# Notebook: an antibody Fv against a polymerase beta-like region

Trp64 was the landmark of this site: a broad aromatic side chain on a target helix, with Trp61 one turn away. The target was a DNA polymerase beta-like region from Bacillota, possibly one domain of a longer protein. In the starting antibody Fv, heavy Leu52, Tyr55, Tyr103 and Ile105 and light Leu98 all packed against Trp64. Around it lay acidic residues (Asp47, Glu65, Glu79) and a greasy patch that included Leu81 and Phe98.

No laboratory measurements were made; the structures and the binding outcomes are all computed predictions.

Antibody residues carry a heavy or light label and are counted sequentially along each chain; unlabelled residues belong to the target.

Target: MPQGPNIVTPIVQAFLSALAAQGIQVERAMLFGSWARGEAKEGSDIDLLVVSPDFSGMPAWRRWEVLGKAAAQVMEPVEALAYSPEELDLCLEREGNFVRHVLTREQTIDYVGKSSEEEARAD

Starting design: VH: QVQLVQSGAEVKKPGSSVKVSCKASGGRFIKRLTSWVRQAPGQGLEWMGGILLVYGYENYAQKFQGRVTITADESTSTAYMELSSLRSEDTAVYYCARNLYIYIIYMLGVWGKGTTVTVSS VL: QSVLTQPPSVSAAPGQKVTISCSGSSSNFGSGSISWYQQLPGTAPKLLIYDSSKRASGIPDRFSGSKSGTSATLGITGLQTGDEADYYCGTLDKSENLAWVFGGGTKLTVL

Predicted starting complex, target first:
């Protein structure tokens, strides 16, 4: 049976706490992929896009070390992409960019902030 | 468990191009650093270039700059390496390889079986 | 273009121990993680050791790795005829846009 995103909510929260323990304050934590669509099966990877100014200027290999430490701590298949807010804005300006595709074409659930669509609607 | 399945052997003439494919059978391709490594007969391993599609990173060894293009298609979980202006010295086995664990990048934990490219006149 | 130096060959008898060295050409190498690969005749390389000393899954404990400064060592004890292969060290150069660098390879002969 397909599984909904509420099953992974505690895992995502633990992952964000593990990032915070490393000094990474996440401003947006967007679930995408099969868990966000309600199509996940047991053992499906948890696809997450995390945005923090604490990633600004951090080389990719260091981001992988930070994410890997957090993933190992929660012991779940969290596959996160790490961006600074500035980098996210640049991705959104580029046609064919994967992150732009996720944020504009896929269903997402933000565990920290509000989506741009929700922010616009609230105004 | 991830497998990298490469396209079949190729025989090419000097001056032509070859495009080798590498399909991941159960992995997420876009988030992995995929490298292309070749080995000429009796020689060692030679890194040609790599791609990390999700961050838009691509890099090529200086020796191949201008002749090699590495691309990836996430919808088919397939990476490609195209080498142009082939010479007899390009006769080699061409491997794709990548890290096994998503966050441990200091390893080439998964290797394709290799694609033999023979360049002869 | 190899910046990692390995001896071209080593040999030892079955049951004995052999070591294979890998040394870098600069201090930047000294901070990098080293991995070791076994290539049996006619096959693709296979990961033996990553992060300088960690064995890949399924690799027996008679294979070991260490690193000190700009030098790394692969150790093989209890040599078997099936260990006859080419061995490569490699590192991911973090400063050069994630480029891989390999040693020139070492042919192990089990006599």
């Amino acid at each position: 049976m397909p599984q909904g995103p509420n099953i992974v909510t505690p895992i995502v929260q633990a992952f964000l706490s593990a990032l915070a323990a490393q000094g990474i304050q996440v401003e947006r934590a967007m679930l995408f992929g099969s868990w966000a669509r309600g199509e996940a099966k047991e053992g499906s990877d948890i696809d997450l896009l995390v945005v923090s100014p604490d990633f600004s200027g951090m080389p990719a290999w260091r981001r992988w070390e930070v994410l890997g430490k957090a993933a190992a701590q929660v012991m779940e298949p969290v596959e996160a992409l790490a961006y600074s807010p500035e980098e996210l804005d640049l991705c959104l300006e580029r046609e064919g960019n994967f992150v732009r595709h996720v944020l504009t074409r896929e269903q997402t659930i933000d565990y920290v902030g509000k989506s741009s669509e929700e922010e616009a609607r609230a105004d | 468990q991830v497998q990298l399945v490469q396209s079949g052997a190729e025989v090419k003439k000097p001056g032509s191009s070859v495009k080798v494919s590498c399909k991941a059978s159960g992995g997420r391709f876009i988030k992995r650093l995929t490298s292309w490594v070749r080995q000429a007969p009796g020689q060692g391993l030679e890194w040609m270039g790599g791609i990390l599609l999700v961050y838009g990173y691509e890099n090529y060894a200086q020796k191949f700059q201008g002749r090699v293009t590495i691309t990836a298609d996430e919808s088919t979980s397939t990476a490609y390496m195209e080498l142009s202006s082939l010479r007899s010295e390009d006769t080699a086995v061409y491997y794709c390889a990548r890290n096994l664990y998503i966050y441990i990048i200091y390893m080439l934990g998964v290797w394709g079986k290799g694609t033999t490219v023979t360049v002869s006149s | 273009q190899s910046v990692l130096t390995q001896p071209p060959s080593v040999s030892a008898a079955p049951g004995q121990k052999v070591t294979i060295s890998c040394s870098g050409s600069s201090s930047n190498f000294g901070s990098g993680s080293i991995s070791w690969y076994q290539q049996l005749p006619g096959t693709a390389p296979k990961l033996l050791i990553y992060d300088s000393s960690k064995r890949a899954s399924g690799i027996p404990d008679r294979f070991s790795g260490s690193k000190s400064g700009t030098s790394a060592t692969l150790g093989i004890t209890g040599l078997q005829t099936g260990d006859e292969a080419d061995y490569y060290c490699g590192t991911l150069d973090k400063s050069e846009n994630l480029a891989w660098v390999f040693g020139g390879g070492t042919k192990l002969t089990v006599l």

## 1. Heavy Y55F/Y103L

The first mutant carried two heavy-chain substitutions. Heavy Tyr55 packed on Trp64 and Tyr83, and its side chain hydrogen-bonded to the backbone of Ala82. Heavy Tyr103 lay against Trp64, Leu67, Gly68 and Ala71 and hydrogen-bonded to the backbones of Val78 and Ala80.

Predicted affinity was far lower, and the starting design remained the current lead. The mutant's binding pose could not be modelled with confidence, so no new contacts could be read. Both substitutions removed a hydroxyl that had been hydrogen bonding, a likely part of the loss, but the pair could not be separated.

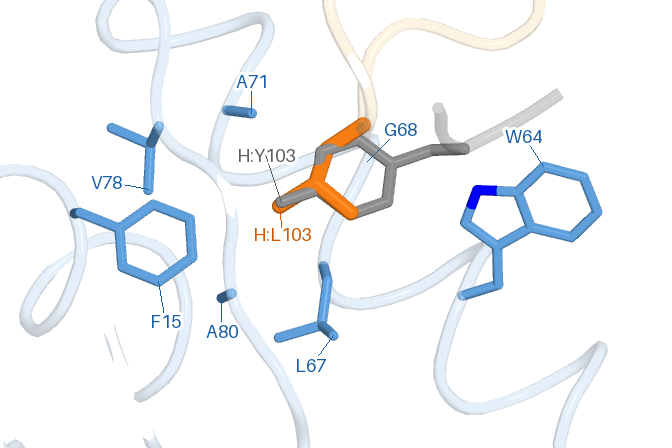
Close-up of heavy Y103L, with the old side chain in gray, the new one in orange and target residues, including Trp64, Leu67, Val78 and Ala80, in blue. Each close-up shows one of several predicted models, with close polar atoms joined by dashes; the discussion ignores those that don't recur across predictions.

## 2. Heavy Y103A

Here heavy Tyr103 was changed alone, from the same starting contacts with the helix and the backbones of Val78 and Ala80.

The mutant came out far behind in the prediction, and the lead stood. Again the modelled pose was too uncertain to interpret. Alanine has neither an aromatic ring nor a hydroxyl, so it probably could not replace either kind of contact.

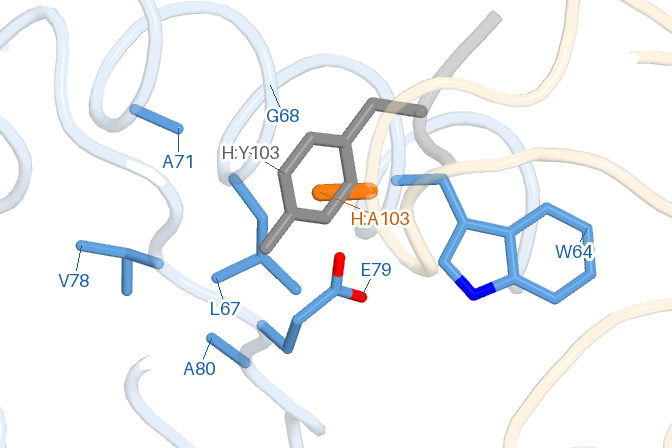
Close-up of heavy Y103A with target residues Trp64, Leu67, Gly68, Ala71, Val78, Glu79 and Ala80.

## 3. Heavy R32K/I105W, light K94Y

Three substitutions came together. Heavy Arg32 formed a salt bridge with Glu79, heavy Ile105 packed on Trp61 and Trp64, and light Lys94 packed on Trp61 while pairing with Glu65.

Far lower predicted affinity followed, and nothing was carried forward. No dependable pose emerged, so the contacts gave no explanation. Heavy R32K kept its positive charge, whereas light K94Y gave one up; the blame could not be assigned.

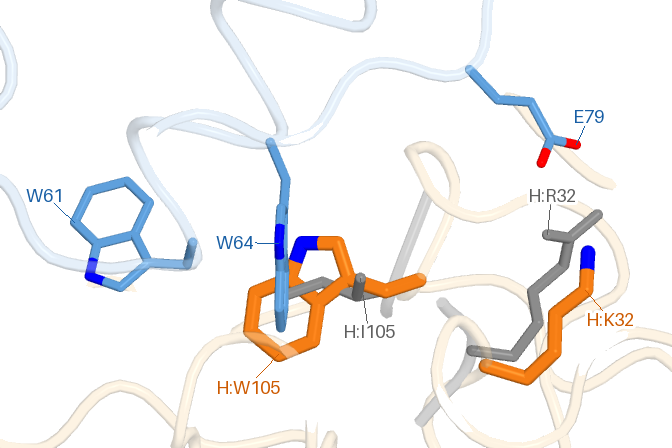
Close-up of heavy I105W and R32K with target residues Trp61, Trp64 and Glu79.

## 4. Heavy G56E

Heavy Gly56 had no steady contact with the target. The substitution put an acidic side chain there.

Predicted affinity was higher, and this mutant became the current lead. Heavy Glu56 formed a salt bridge with Arg94 and a hydrogen bond with Asn97. Opposite charges meeting where glycine had offered no side chain probably account for the gain.

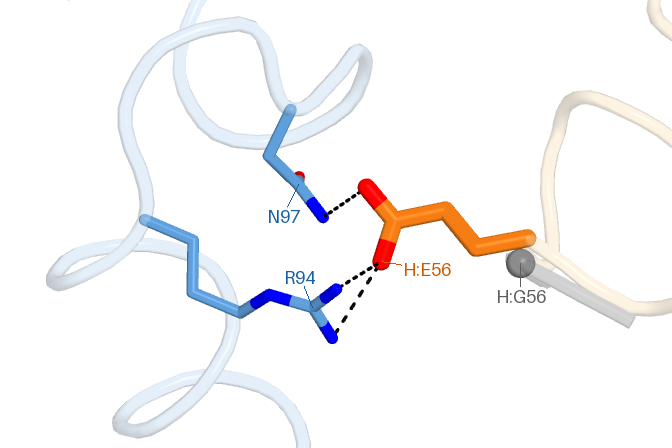
Close-up of heavy G56E with target residues Arg94 and Asn97.

## 5. Heavy K31F, light L98G

Heavy Lys31 made salt bridges with Asp47 and Glu79 and packed on Leu81. Light Leu98 packed on Trp64. Both were replaced on the G56E lead.

The double mutant came out far ahead in the prediction, and both substitutions were kept. Heavy Phe31 packed on Leu81 and Phe98, while light Gly98 only grazed Trp61. Elsewhere, heavy Arg28 gained a salt bridge with Asp47 and heavy Tyr57 packed on Ala60 and Trp64; heavy Glu56 lost its bond to Asn97, and heavy Tyr103 its bond to the backbone of Ala80. An aromatic ring plausibly suits the greasy patch better than lysine, but the two substitutions were not tested apart.

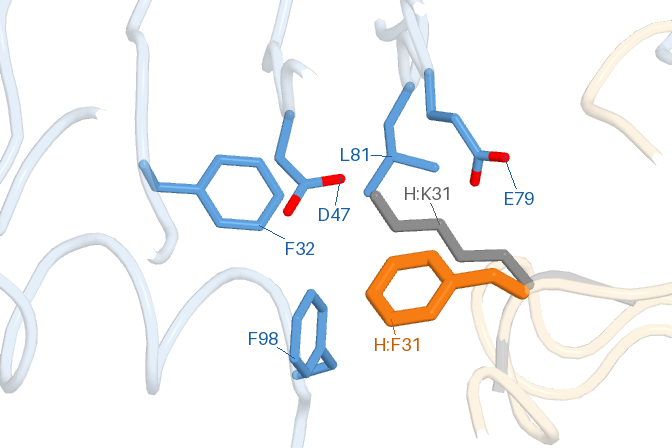
Close-up of heavy K31F with target residues Phe32, Asp47, Glu79, Leu81 and Phe98.

## 6. Light E96G

Light Glu96 had no steady target contact, and this substitution removed its side chain.

The prediction was level with the current lead, which was retained. Light Gly96 made no steady contact either. Heavy Tyr103 regained its hydrogen bond to the backbone of Ala80 and packed on that residue, without a clear benefit. A side chain that touched nothing was probably cheap to lose.

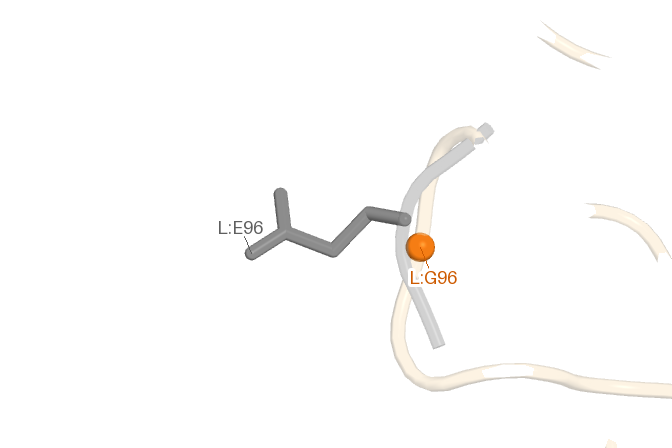
Close-up of light E96G, where no target residue is close enough to be drawn.

## 7. Heavy I105P/L108M, light N97D

In the current lead, heavy Ile105 packed on Trp64, heavy Leu108 had no steady contact, and light Asn97 brushed Trp61. All three were substituted.

Predicted affinity was essentially unchanged, and the lead stayed put. Heavy Pro105 still packed on Trp64, heavy Met108 remained without a steady contact, and light Asp97 still brushed Trp61. Heavy Leu33 now packed on Trp64, and hydrogen bonds returned from heavy Glu56 to Asn97 and from heavy Tyr103 to the backbone of Ala80. The main contacts survived, which fits the flat result.

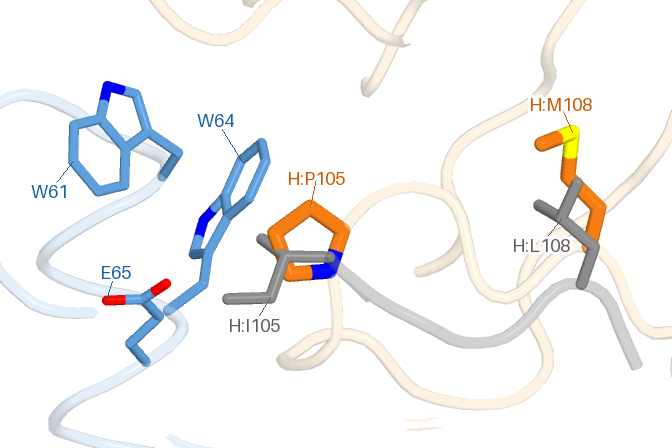
Close-up of heavy I105P and L108M with target residues Trp61, Trp64 and Glu65.

## 8. Heavy I105P

The proline substitution was then made alone, replacing heavy Ile105 and its packing on Trp64.

Once more the mutant drew even with the lead and was not adopted. Heavy Pro105 packed on Trp64 as isoleucine had, and heavy Tyr103 again bonded to the backbone of Ala80. Both side chains are nonpolar, which may be all this position needs.

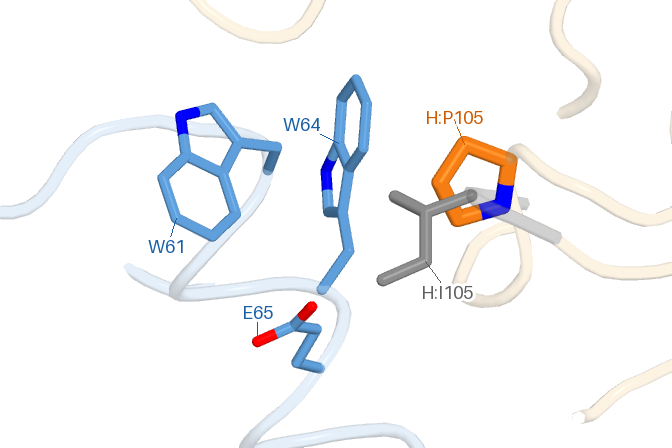
Close-up of heavy I105P with target residues Trp61, Trp64 and Glu65.

## 9. Heavy F31I

Heavy Phe31, packed on Leu81 and Phe98, was replaced by isoleucine.

Predicted affinity was lower, so phenylalanine stayed. Heavy Ile31 kept Phe98 but lost Leu81. The smaller, non-aromatic side chain probably covered less of the greasy patch.

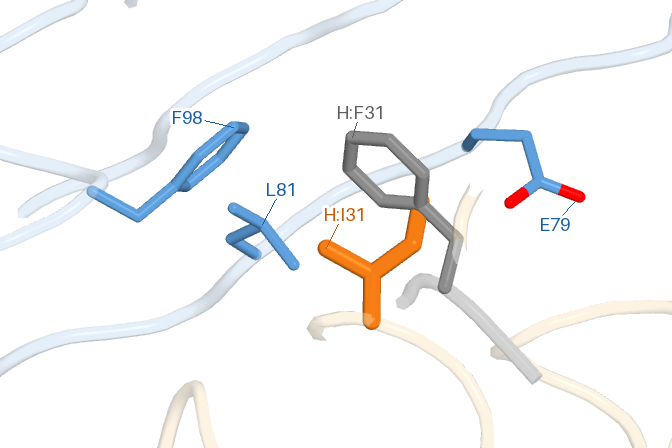
Close-up of heavy F31I with target residues Glu79, Leu81 and Phe98.

## 10. Heavy Y57E

Heavy Tyr57 packed on Ala60 and Trp64; this substitution exchanged its ring for a charged side chain.

The mutant fell behind in the prediction and was set aside. Heavy Glu57 made only slight contact with Ala60 and none with Trp64, though heavy Tyr103 gained packing on Ala80. A negative charge is likely a poor substitute for an aromatic ring beside tryptophan.

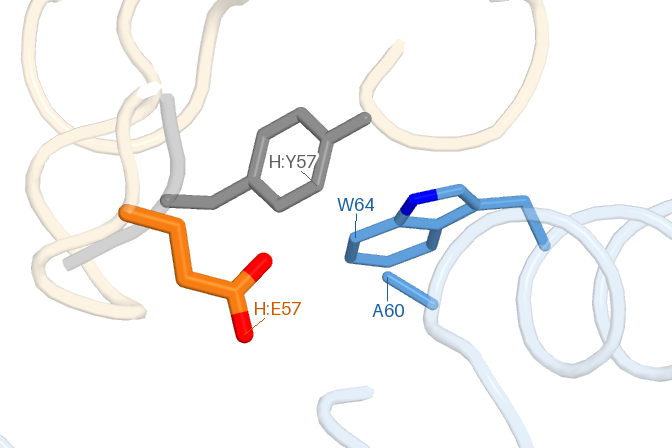
Close-up of heavy Y57E with target residues Ala60 and Trp64.

## 11. Heavy L33A, light G32A/E96G

None of the three original residues, heavy Leu33, light Gly32 and light Glu96, had a steady target contact in the current lead.

Together the substitutions came out ahead in the prediction, and all three were carried into a new lead. Heavy Ala33 and light Ala32 still made no steady contact, light Gly96 just reached Trp61, and heavy Tyr103 regained its bond to the backbone of Ala80. These small changes do not explain the gain. Light E96G alone had been neutral on the earlier lead.

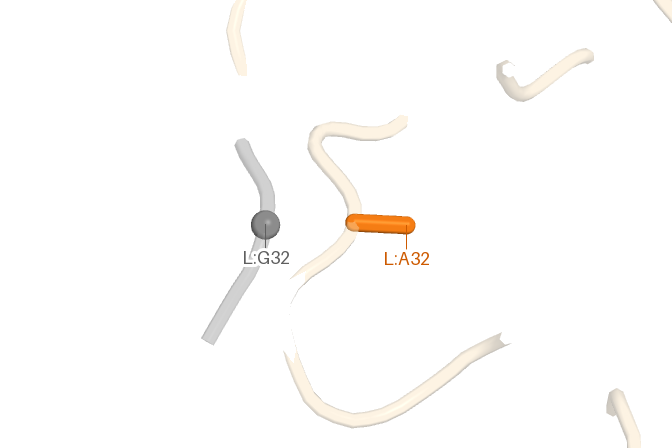
Close-up of light G32A, where no target residue is close enough to be drawn.

## 12. Heavy R32Y, light K94Y/N97R

Heavy Arg32 paired with Glu79; light Lys94 packed on Trp61 and paired with Glu65; light Asn97 grazed Trp61. This mutant replaced all three.

It came out far behind in the prediction, leaving the lead unchanged. Heavy Tyr32 hardly met Glu79. Light Tyr94 packed on Trp61 and Glu65 and hydrogen-bonded to Glu65, while light Arg97 still only grazed Trp61. Heavy Val54 gained a backbone hydrogen bond to Tyr83, but heavy Arg28 lost its packing on Asp45. Losing two positive charges opposite glutamates may have mattered most, although the shares remained unresolved.

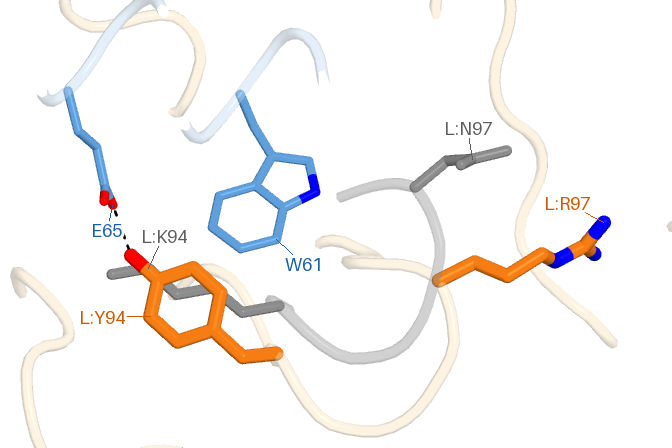
Close-up of light K94Y and N97R with target residues Trp61 and Glu65.

## 13. Heavy Y106W, light F29V/N97D

Heavy Tyr106 and light Phe29 had no steady contact in the current lead, and light Asn97 only skimmed Trp61.

Predicted affinity was about the same, and the lead was kept. Neither heavy Trp106 nor light Val29 gained a steady contact, and light Asp97 still skimmed Trp61. With the interface nearly untouched, a flat result was unsurprising.

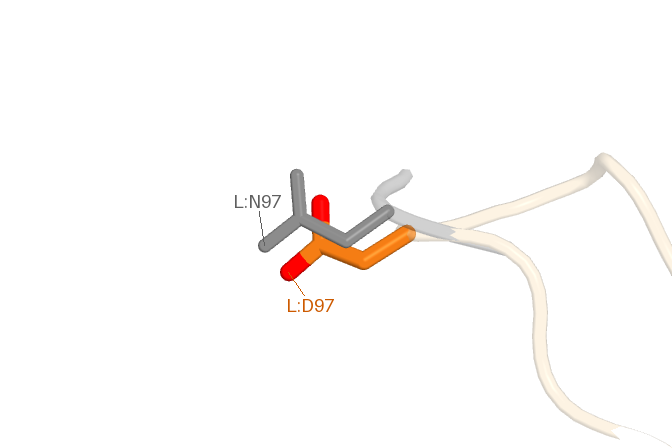
Close-up of light N97D, where no target residue is close enough to be drawn.

## 14. Heavy F31V/R32N/V54F

Three heavy-chain positions changed at once. Phe31 and Val54 each packed on Leu81 and Phe98, while Arg32 held its salt bridge with Glu79.

Predicted affinity was far lower, and none was retained. Heavy Val31 packed on Glu79 instead, and heavy Asn32 made only slight contact with Trp64. Heavy Phe54 kept its packing and added a backbone hydrogen bond to Tyr83. Heavy Ala33 reached Trp64 and heavy Leu52 reached Ala60, but heavy Ile30 lost Phe98 and heavy Tyr57 lost Trp64. The missing charge pair and smaller residue 31 are plausible causes, not separable here.

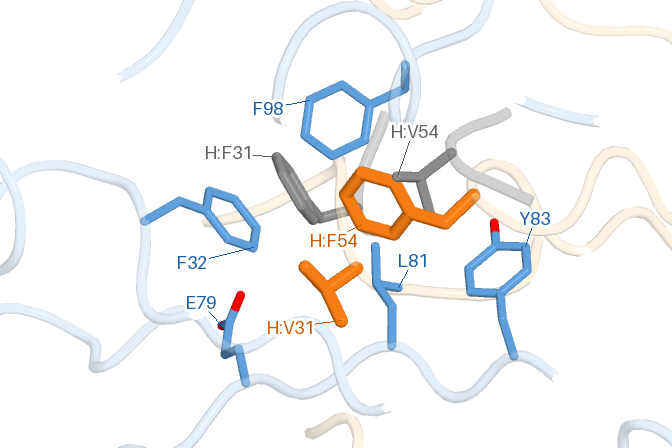
Close-up of heavy V54F and F31V with target residues Phe32, Glu79, Leu81, Tyr83 and Phe98.

## 15. Heavy R28H/F31H/I102Y

Heavy Arg28 packed on Asp45 and formed salt bridges with Asp45, Asp47 and Glu79. Heavy Phe31 packed on Leu81 and Phe98, and heavy Ile102 on Glu79. All three were substituted.

The prediction put this mutant far behind, so the lead held. Its pose was not modelled reliably, and the contacts could not say which change did the damage. Histidine is more polar than phenylalanine, a possible handicap at position 31.

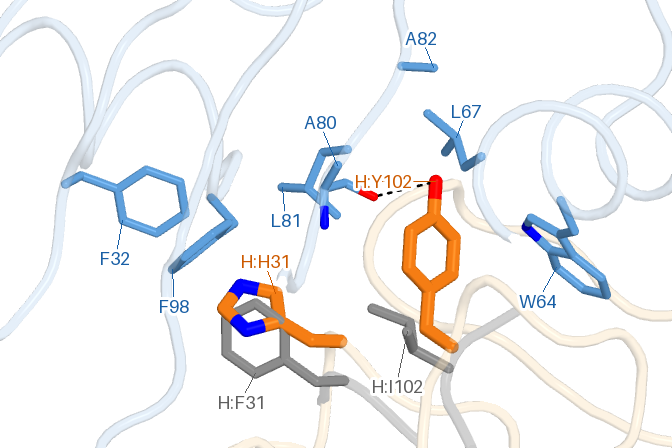
Close-up of heavy I102Y and F31H with target residues including Phe32, Trp64, Leu81 and Phe98.

## 16. Heavy R28S

Heavy Arg28, with its salt bridges to Asp45, Asp47 and Glu79, was replaced alone.

Predicted affinity was lower, and arginine was retained. Heavy Ser28 made no steady contact, although heavy Val54 gained a backbone hydrogen bond to Tyr83. Serine is short and uncharged, so it probably could not answer the acidic cluster.

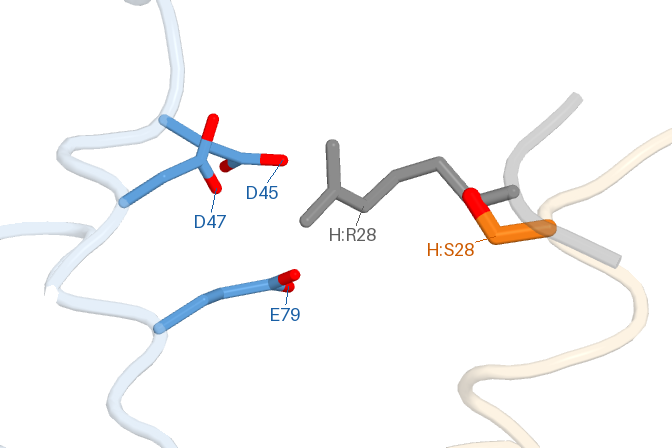
Close-up of heavy R28S with target residues Asp45, Asp47 and Glu79.

## The best design and what the target wants

The overall best was the lead from trial 11, with heavy K31F/L33A/G56E and light G32A/E96G/L98G. Its predicted affinity was far higher than the starting design's.

Final design: VH: QVQLVQSGAEVKKPGSSVKVSCKASGGRFIFRATSWVRQAPGQGLEWMGGILLVYEYENYAQKFQGRVTITADESTSTAYMELSSLRSEDTAVYYCARNLYIYIIYMLGVWGKGTTVTVSS VL: QSVLTQPPSVSAAPGQKVTISCSGSSSNFGSASISWYQQLPGTAPKLLIYDSSKRASGIPDRFSGSKSGTSATLGITGLQTGDEADYYCGTLDKSGNGAWVFGGGTKLTVL

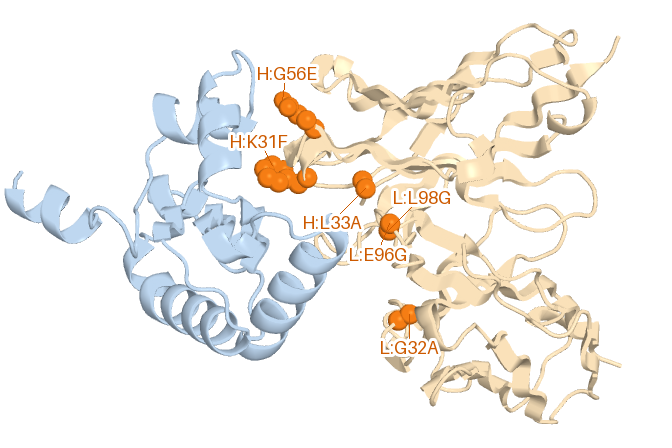
The whole final complex, with the target in pale blue, the binder in pale orange and the side chains that differ from the start as orange spheres.

The predictions favor an aromatic, hydrogen-bonding tyrosine at heavy 103, against the Trp64 helix and the backbones of Val78 and Ala80; alanine alone was heavily penalized. They favor tyrosine over glutamate at heavy 57, beside Ala60 and Trp64, and phenylalanine over isoleucine at heavy 31, against Leu81 and Phe98. Phenylalanine's advantage over the original lysine is less certain, because light L98G came with it.

Charge should match its surroundings: arginine at heavy 28 for Asp45, Asp47 and Glu79, and glutamate at heavy 56 for Arg94. Heavy Arg32 and light Lys94, facing Glu79 and Glu65, look worth keeping, but they were changed only in combinations. The same doubt covers heavy Tyr55.

Heavy 105 accepted isoleucine or proline against Trp64, and light 96 tolerated losing its side chain. The predictions advise against shrinking heavy Tyr103, stripping the charge from heavy Arg28, or putting an acid at heavy 57. The gain from heavy L33A with light G32A/E96G remains unexplained, and is best treated as a result of the set.